# Fitting a minibinder to an Allokutzneria SMI1/KNR4 protein

This site asks a binder to cover nonpolar side chains while also satisfying the exposed backbone and charged groups among them. Burying a nonpolar surface is generally favorable, but burying a polar group costs energy unless a new partner replaces water. The target is an SMI1/KNR4 family (SUKH-1) protein from Allokutzneria, and the design is a 72-residue helical minibinder.

Target sequence: MRAPATARELLPPATEADVRAAERALGRRLPKELHDWWASCGGGLHPVLPHGYIPYRPVGSVSAWREWSRRHATGPQADVPAGSPGAGWHPWFVPIATDGGDHDLVVDLRPGPLHGCLFAFSHTWGVAHPPEWEGLAALLGGVADALETGGRIGRYHPATTRGGMLIWKL

Starting design: VEEELRKVAKEFGFSEEDFEKLLKVLKERKINPEKVFKFMRAIVKNYAEGGSPAELGYSSEDLIELIVDQFS

Computed backbone of the complex, before any changes:
């Protein structure tokens, strides 16, 4: 019963007000796919995404964004397109999930063909290259397909604990 | 690190007995308890305003299984 256990592992939908507050705090319009995600699910209660990423609530994304911005120098990244390698934080990165350790999963809102791509940002190494997914819709579509079929997304496949909690195995 | 881990485990509804099982599993699997603490704390932070991981209704054994999967 993957669907019922998965539903228990997600937060209720975020309100439009919550999402708009996050846009105001971040200073940027958020992509439709992030709006759609939060309108469906307001985040995750444990690592429901591959690699063990725990999705943020909208307020959590803002908090993470502020923390990353405070702790990491913004490099000279004018005119650098989305998906480009680099060590520096950029204010147009939006953290959407955390592994609870060294990495956040980030949506890259810099302009260019890879606008909206997803990559890991590390406290140690900065931007992981290359981007892991083309966008949030690609990631979430792959997760949904894997949950429905028992198949893989990347190297991961879904499984459950004895009590029905979702886990992602290699 | 052990005292910090004990405190966060209580947020998940661990009894002292359950916590000792967690420590035993971490030792047996050579899992770094500091990483486990950070992982569990990240989950707790998504429970804004009065929620807690214990409210999910999963057993301590389910949560230990999750932790082992995350770090194995």
């Amino acid at each position: 019963m993957r669907a019922p256990a998965t539903a228990r592992e997600l937060l209720p939908p975020a309100t439009e007000a919550d999402v708009r507050a996050a846009e105001r705090a971040l200073g940027r319009r958020l992509p439709k796919e992030l709006h759609d995600w939060w309108a469906s699910c307001g985040g995750g209660l444990h690592p429901v995404l591959p690699h063990g990423y725990i999705p943020y609530r909208p307020v959590g994304s803002v908090s993470a964004w502020r923390e990353w911005s405070r702790r990491h120098a913004t490099g000279p990244q004018a005119d650098v397109p989305a998906g480009s390698p680099g060590a520096g934080w950029h204010p147009w990165f939006v953290p959407i999930a955390t592994d609870g350790g060294d990495h956040d999963l980030v949506v890259d809102l810099r302009p260019g063909p890879l606008h909206g791509c997803l990559f890991a940002f590390s406290h140690t190494w900065g931007v992981a290259h290359p981007p892991e997914w083309e966008g949030l819709a690609a990631l979430l579509g792959g997760v949904a397909d894997a949950l429905e079929t028992g198949g893989r997304i990347g190297r991961y496949h879904p499984a459950t604990t004895r009590g029905g909690m979702l886990i992602w195995k290699l | 690190v052990e005292e910090e881990l004990r405190k966060v485990a209580k947020e998940f509804g661990f009894s002292e007995e359950d916590f000792e099982k967690l420590l035993k599993v971490l030792k047996e699997r050579k899992i770094n308890p500091e990483k486990v603490f950070k992982f569990m704390r990240a989950i707790v932070k998504n429970y804004a305003e009065g929620g807690s991981p214990a409210e999910l209704g999963y057993s301590s054994e389910d949560l230990i299984e999750l932790i082992v999967d995350q770090f194995s």

All structures and binding outcomes here are computed, not measured. Each trial edits the best design so far, and edits always refer to binder residues.

## 1. Tyr58→Asp and Glu61→Gly

Tyr58, in the loop between binder helices 3 and 4, hydrogen-bonds to target Glu9 and rests against it and Met165. Glu61, in helix 4, only brushes target Arg162. The edits leave a weaker predicted binder, and the starting design stays.

The variant has no reliable pose from which to read contacts. Aspartate probably gives up the ring's packing while bringing negative charge near target Glu9, and glycine may destabilize the helix.

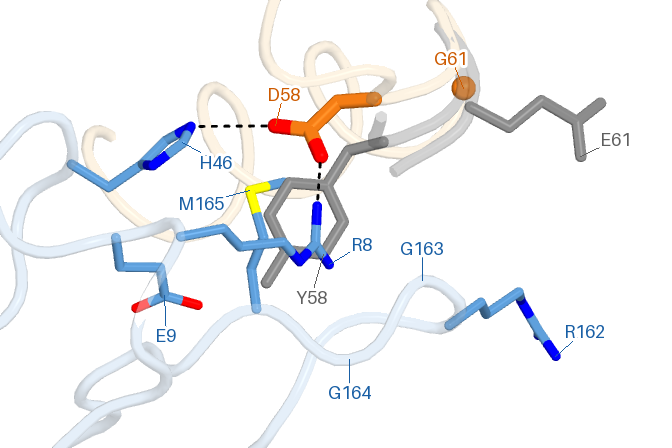
Tyr58→Asp and Glu61→Gly, with old side chains in gray, new ones in orange, and target residues including Glu9, Arg162 and Met165 in blue. Only one of the repeated predictions is pictured each time, with dashes for its possible hydrogen bonds; a bond that most other predictions lack is treated as absent in the text.

## 2. Leu56→Trp and Asp62→Ser

Loop residue Leu56 touches target Leu45 and hydrogen-bonds through its backbone to target Arg8. Asp62, in helix 4, hydrogen-bonds to target Thr161 and the Gly163 backbone. Against the best design so far, the predicted outcome is a loss, and neither edit is kept.

No clear binding arrangement emerges. Tryptophan may be too bulky, or serine too short to maintain both hydrogen bonds.

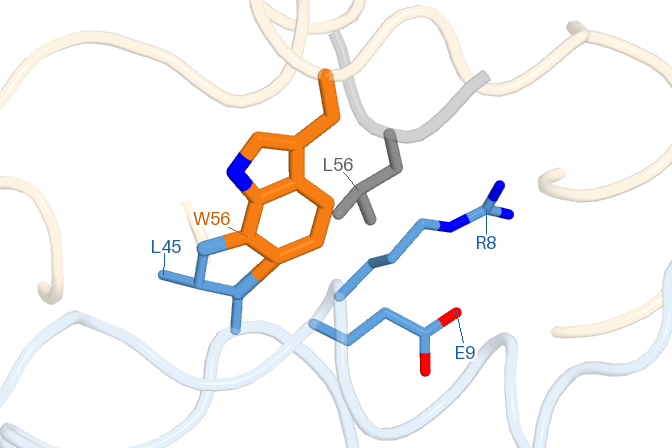
Leu56→Trp beside target Arg8, Glu9 and Leu45.

## 3. Lys38→Thr and Leu66→Asp

Lys38, in helix 3, grazes target Gly100, while Leu66, in helix 4, lies against target Pro47 and Met165. Grafting these edits onto the best design so far loosens its modelled grip, so they are dropped.

The new contacts are uncertain. The likelier culprit is Asp66, which would put a charge against nonpolar side chains, though threonine also suits a helix less well than lysine.

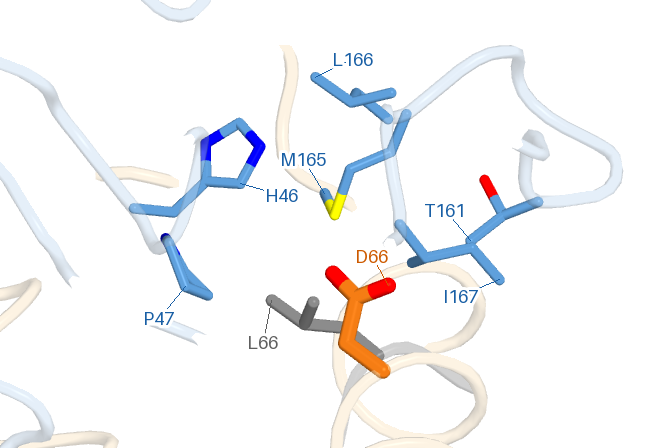
Leu66→Asp laid onto the earlier design's pose, near target Pro47, Met165 and Ile167.

## 4. Phe39→Met and Ile43→Leu

Both helix 3 residues contact target Ile54, with Phe39 also reaching target Pro47 and Ile43 reaching target His46. The variant shows a loss in predicted affinity, and the starting design remains the best so far.

The binder cannot be placed with confidence. Both replacements are nonpolar, which suggests that this patch needs a particular shape, perhaps the flat ring or isoleucine's branch near the backbone.

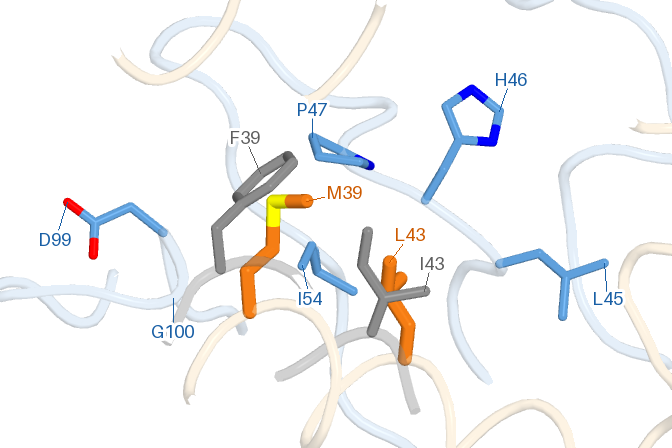
Phe39→Met and Ile43→Leu with target His46, Pro47 and Ile54.

## 5. Asn46→Gln and Glu49→Gln

Asn46, in helix 3, hydrogen-bonds to the target backbone at Gly44 and Pro55. Glu49, in the loop, has no lasting contact. The edits leave a far stronger predicted binder, and both are carried forward.

Gln46 keeps those hydrogen bonds, settles against target Gly44, Leu45 and Ile54, and bonds through its own backbone to target Arg57. Gln49 still has no steady partner. Elsewhere, binder Gln70 gains packing with target Gly52, and binder Asp69 loses its salt bridge to target Lys169. The extra methylene at position 46 plausibly improves the fit while preserving the amide, although removing the charge at 49 may also help.

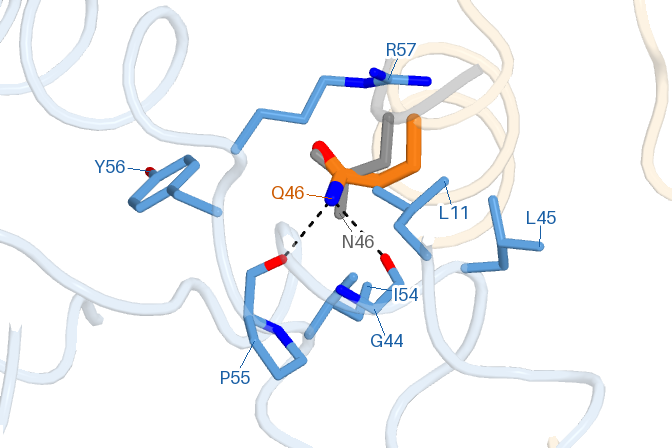
Asn46→Gln among target Gly44, Leu45, Ile54, Pro55 and Arg57.

## 6. Glu65→Lys and Gln70→Met

In helix 4, Glu65 leans on target Thr161, and Gln70 hydrogen-bonds to the target backbone at Gly52 and Asp99. The computed outcome, relative to the best design so far, is a large loss, and the pair is discarded.

There is no dependable pose. Lysine may be repelled by nearby target Arg162, and methionine lacks glutamine's amide, but the two effects cannot be separated.

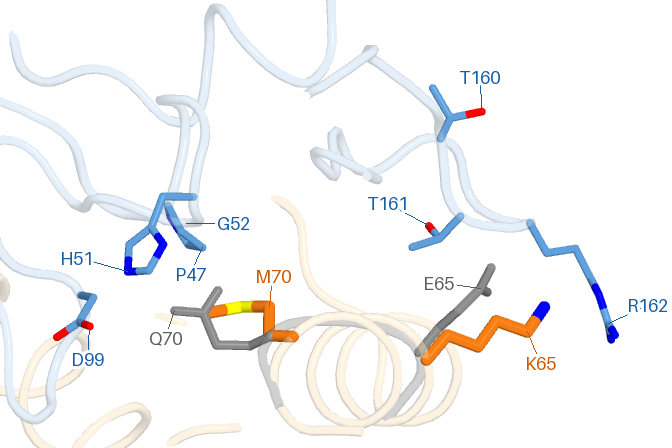
Glu65→Lys and Gln70→Met laid onto the earlier design's pose, with target Gly52, Asp99, Thr161 and Arg162.

## 7. Gln46→Phe and Leu56→Tyr

Gln46 bridges the backbones of target Gly44 and Pro55, while Leu56 now only skims target Arg8 and Glu9. Adding the two aromatic rings greatly loosens the predicted grip, and neither is retained.

The variant's placement is unresolved. Phenylalanine cannot make the amide's hydrogen bonds, and either ring could crowd the interface.

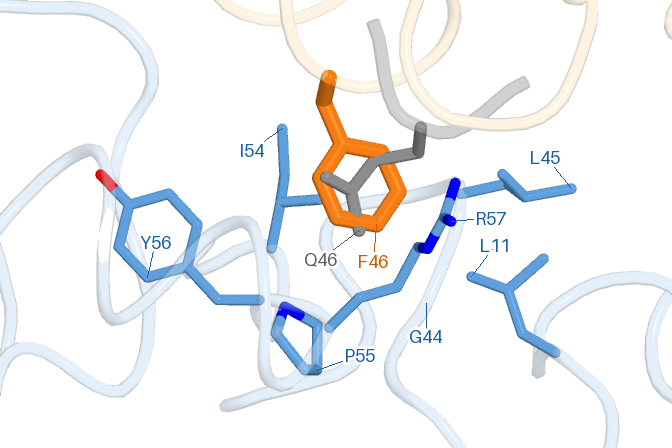
Gln46→Phe near target Gly44, Ile54 and Pro55.

## 8. Leu56→Pro and Gln70→Ile

Leu56 makes light contact with target Arg8 and Glu9, and Gln70 bonds to the backbone of target Gly52 and Asp99. Predicted affinity falls sharply for this variant, so the trial 5 design stays.

No trustworthy contacts are available. Proline restricts the backbone and removes its NH, which may distort the loop. Isoleucine, branched close to the backbone, may also fit poorly in helix 4.

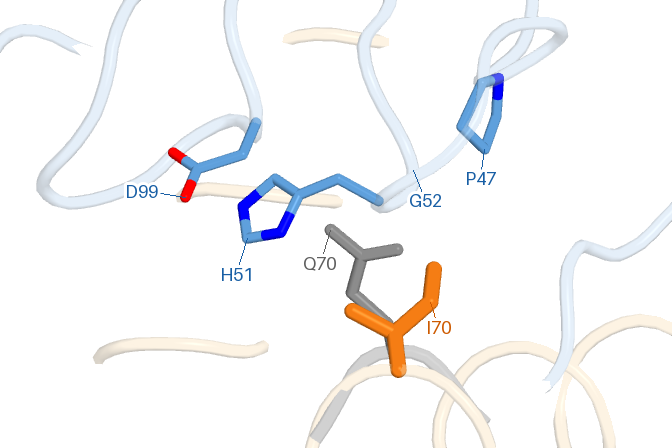
Gln70→Ile laid onto the earlier design's pose, beside target His51, Gly52 and Asp99.

## 9. Ala48→Glu and Gly50→Ala

In the loop after helix 3, Ala48 just reaches target Arg57, and Gly50 has no regular partner. These edits make a stronger predicted binder, and both are kept.

Glu48 lies along target Arg57 and forms a salt bridge with it, while Ala50 makes no steady contact. Binder Leu56 gains packing against target Arg8, though Phe39, Leu63 and Gln70 lose theirs with target Ile54, Met165 and Gly52, respectively. The charge pair is the most evident explanation, but alanine may also help by stiffening the loop.

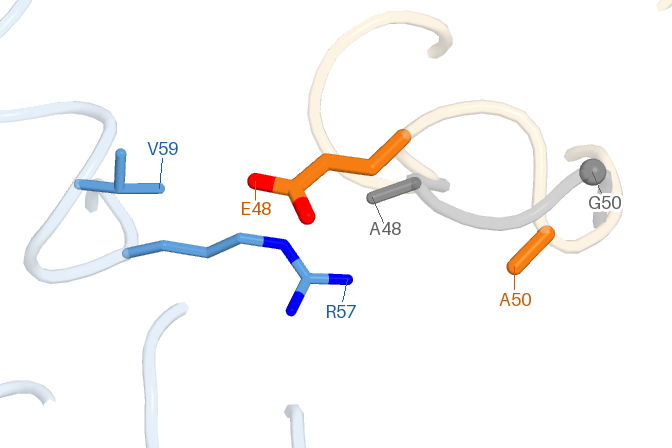
Ala48→Glu and Gly50→Ala with target Arg57 and Val59.

## 10. Gln49→Asp and Gly57→Ser

Neither of these binder loop residues touches the target consistently. Compared with the best design so far, the modelled result is a large loss, and the edits are dropped.

Asp49 forms its own salt bridge to target Arg57, while Ser57 finds no steady partner. Binder Gln46, however, loses its backbone hydrogen bond to that arginine and its packing against target Gly44. Binder Ile43 comes off target Pro47, although Leu66 gains contact with target His46. The added acid may draw the arginine out of a better arrangement, or the loop may need glycine's flexibility. A new salt bridge does not guarantee a predicted gain.

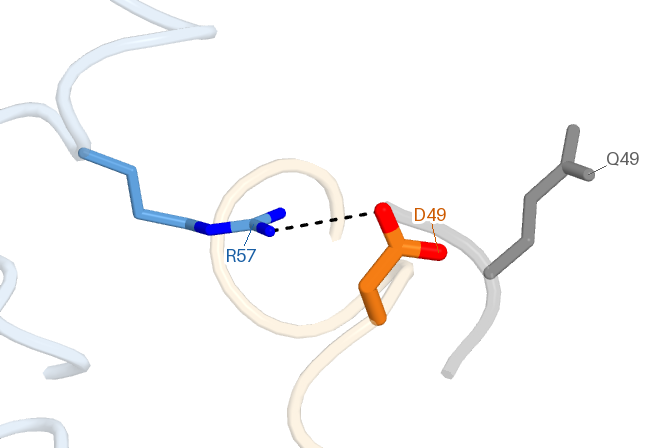
Gln49→Asp beside target Arg57, with the old binder laid onto the new pose.

## 11. Gln46→Met and Glu48→Gln

Gln46 hydrogen-bonds to the backbone of target Gly44 and Pro55, and Glu48 pairs with target Arg57. Grafting in these edits leaves the computed grip much looser, so the trial 9 design stands.

The model offers no convincing pose. Both replacements roughly preserve size, but one removes the amide and the other the charge, suggesting that filling the space is not enough.

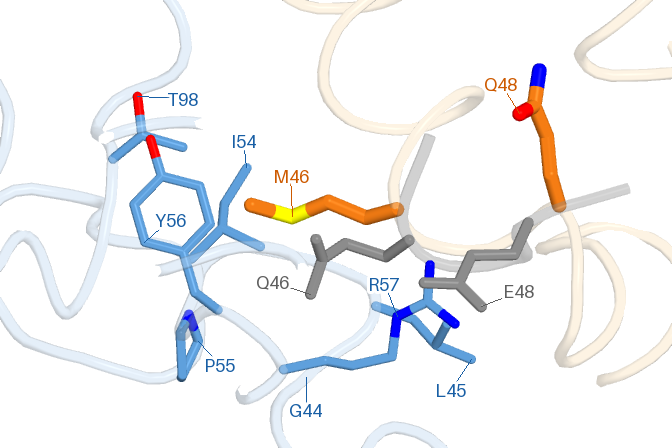
Gln46→Met and Glu48→Gln with target Gly44, Pro55 and Arg57.

## 12. Asp69→Asn and Gln70→Leu

Near the end of helix 4, Asp69 has only glancing contact with target Ile167, Trp168 and Lys169. Gln70 now hydrogen-bonds to the backbone of target His51. The variant gains predicted affinity and becomes the best design so far.

Asn69 nestles against target Ile167 and hydrogen-bonds to the Trp168 backbone, whereas Leu70 only grazes target His51 and Gly52. Binder Phe39 regains target Ile54, Leu56 meets target His46, and Glu65 bonds to the backbone of target Arg162. Unlike aspartate, asparagine can both donate and accept hydrogen bonds, which may suit this target strand. Leucine's preference for helices could contribute too.

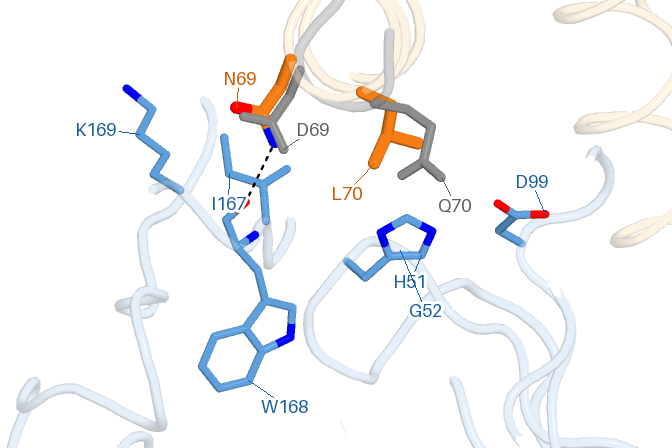
Asp69→Asn and Gln70→Leu with target His51, Gly52, Ile167 and Trp168.

## 13. Gln46→Lys and Asn69→Val

Both amides bond to the target backbone, Gln46 at Gly44 and Pro55, and Asn69 at Trp168. Replacing them leaves a far weaker predicted binder, and neither edit is kept.

The bound geometry is uncertain. Lysine would bring positive charge close to target Arg57, and valine's side chain cannot hydrogen-bond, so either could be responsible.

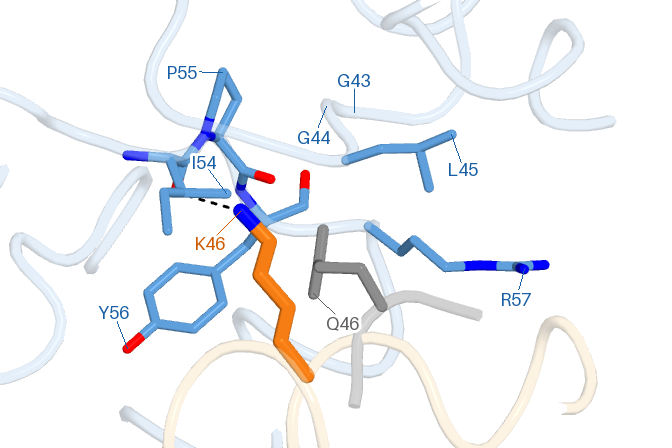
Gln46→Lys near target Gly44, Pro55 and Arg57.

## 14. Phe39→Asp and Glu55→Arg

Phe39 covers target Pro47 and Ile54, while loop residue Glu55 lightly touches target Arg8. Set against the best design so far, the predicted outcome is a large loss, and both edits are discarded.

No reliable pose is found. Aspartate probably swaps nonpolar packing for a poorly solvated charge, and Arg55 may repel target Arg8.

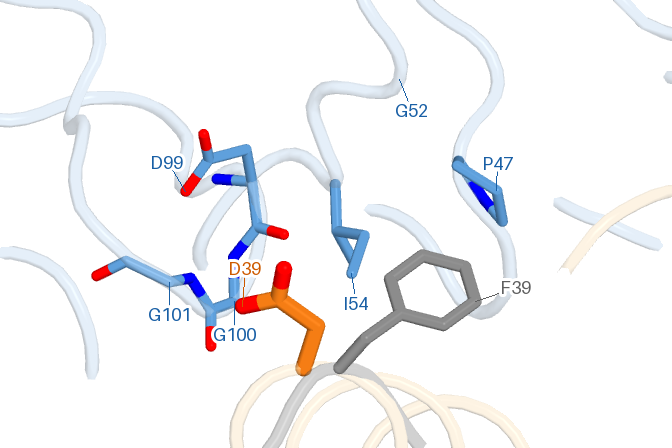
Phe39→Asp laid onto the earlier design's pose, with target Pro47, Ile54 and Asp99.

## 15. Gln46→Asn and Glu48→Ala

These edits restore two starting residues. Gln46 contacts target Gly44, Ile54, Pro55 and Arg57, and Glu48 makes a salt bridge with the same arginine. The reversions greatly loosen the modelled grip and are not carried forward.

Asn46 still bonds to the backbone of target Gly44 and Pro55 and touches Ile54, but loses the Gly44 packing and the bond to Arg57. Ala48 hardly reaches that arginine. Binder Ile43 also leaves target Pro47, and Leu56 and Tyr58 leave target His46. This supports a role for the longer side chains at 46 and 48, without showing how much each contributes.

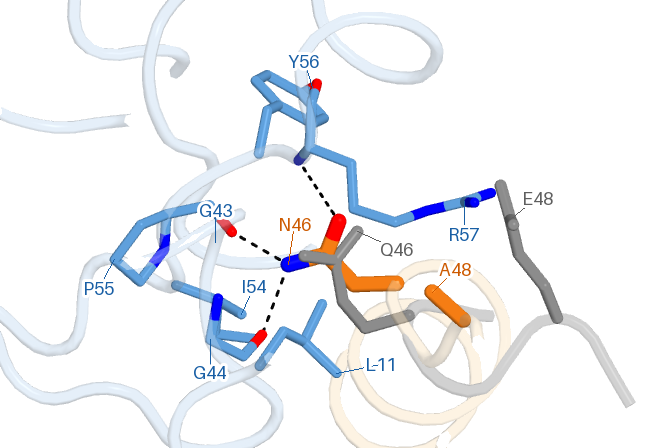
Gln46→Asn and Glu48→Ala with target Gly44, Ile54, Pro55 and Arg57.

## The best design overall

The trial 12 design is the best overall, carrying Asn46→Gln, Ala48→Glu, Glu49→Gln, Gly50→Ala, Asp69→Asn and Gln70→Leu. It is predicted to bind far better than the starting design, and its interface is modelled with confidence.

Final sequence: VEEELRKVAKEFGFSEEDFEKLLKVLKERKINPEKVFKFMRAIVKQYEQAGSPAELGYSSEDLIELIVNLFS

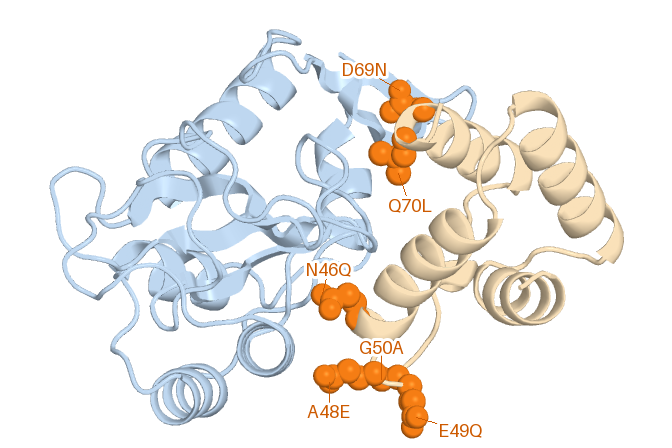
The final complex, with the target in pale blue, the binder in pale orange, and side chains that differ from the start as orange spheres.

## What this target wants from a binder

The predictions favor amides facing the target's exposed backbone: glutamine at binder position 46 for target Gly44 and Pro55, and asparagine at 69 for target Trp168. They also favor glutamate at binder position 48 to pair with target Arg57. Because the edits come in pairs, each individual preference is an inference.

The favored designs keep their nonpolar contacts. Binder Phe39 and Ile43 cover target Pro47 and Ile54, binder Tyr47 meets target Leu45, and binder Leu66 spans target Pro47, Met165 and Ile167. In the binder's loop, Leu56 and Tyr58 combine packing with hydrogen bonds to target Arg8 and Glu9. The binder's acidic Asp62 and Glu65 engage the target from Thr161 to Gly163.

The predictions argue against acids at binder positions 39 and 66, and against shortening Gln46 or removing its amide. Variants with aromatic residues or proline at 56, aspartate at 58, or positive charge at 55 or 65 also fare poorly. Even conservative nonpolar swaps or an extra salt bridge can accompany a predicted loss, so each new contact is best weighed against the ones it disturbs.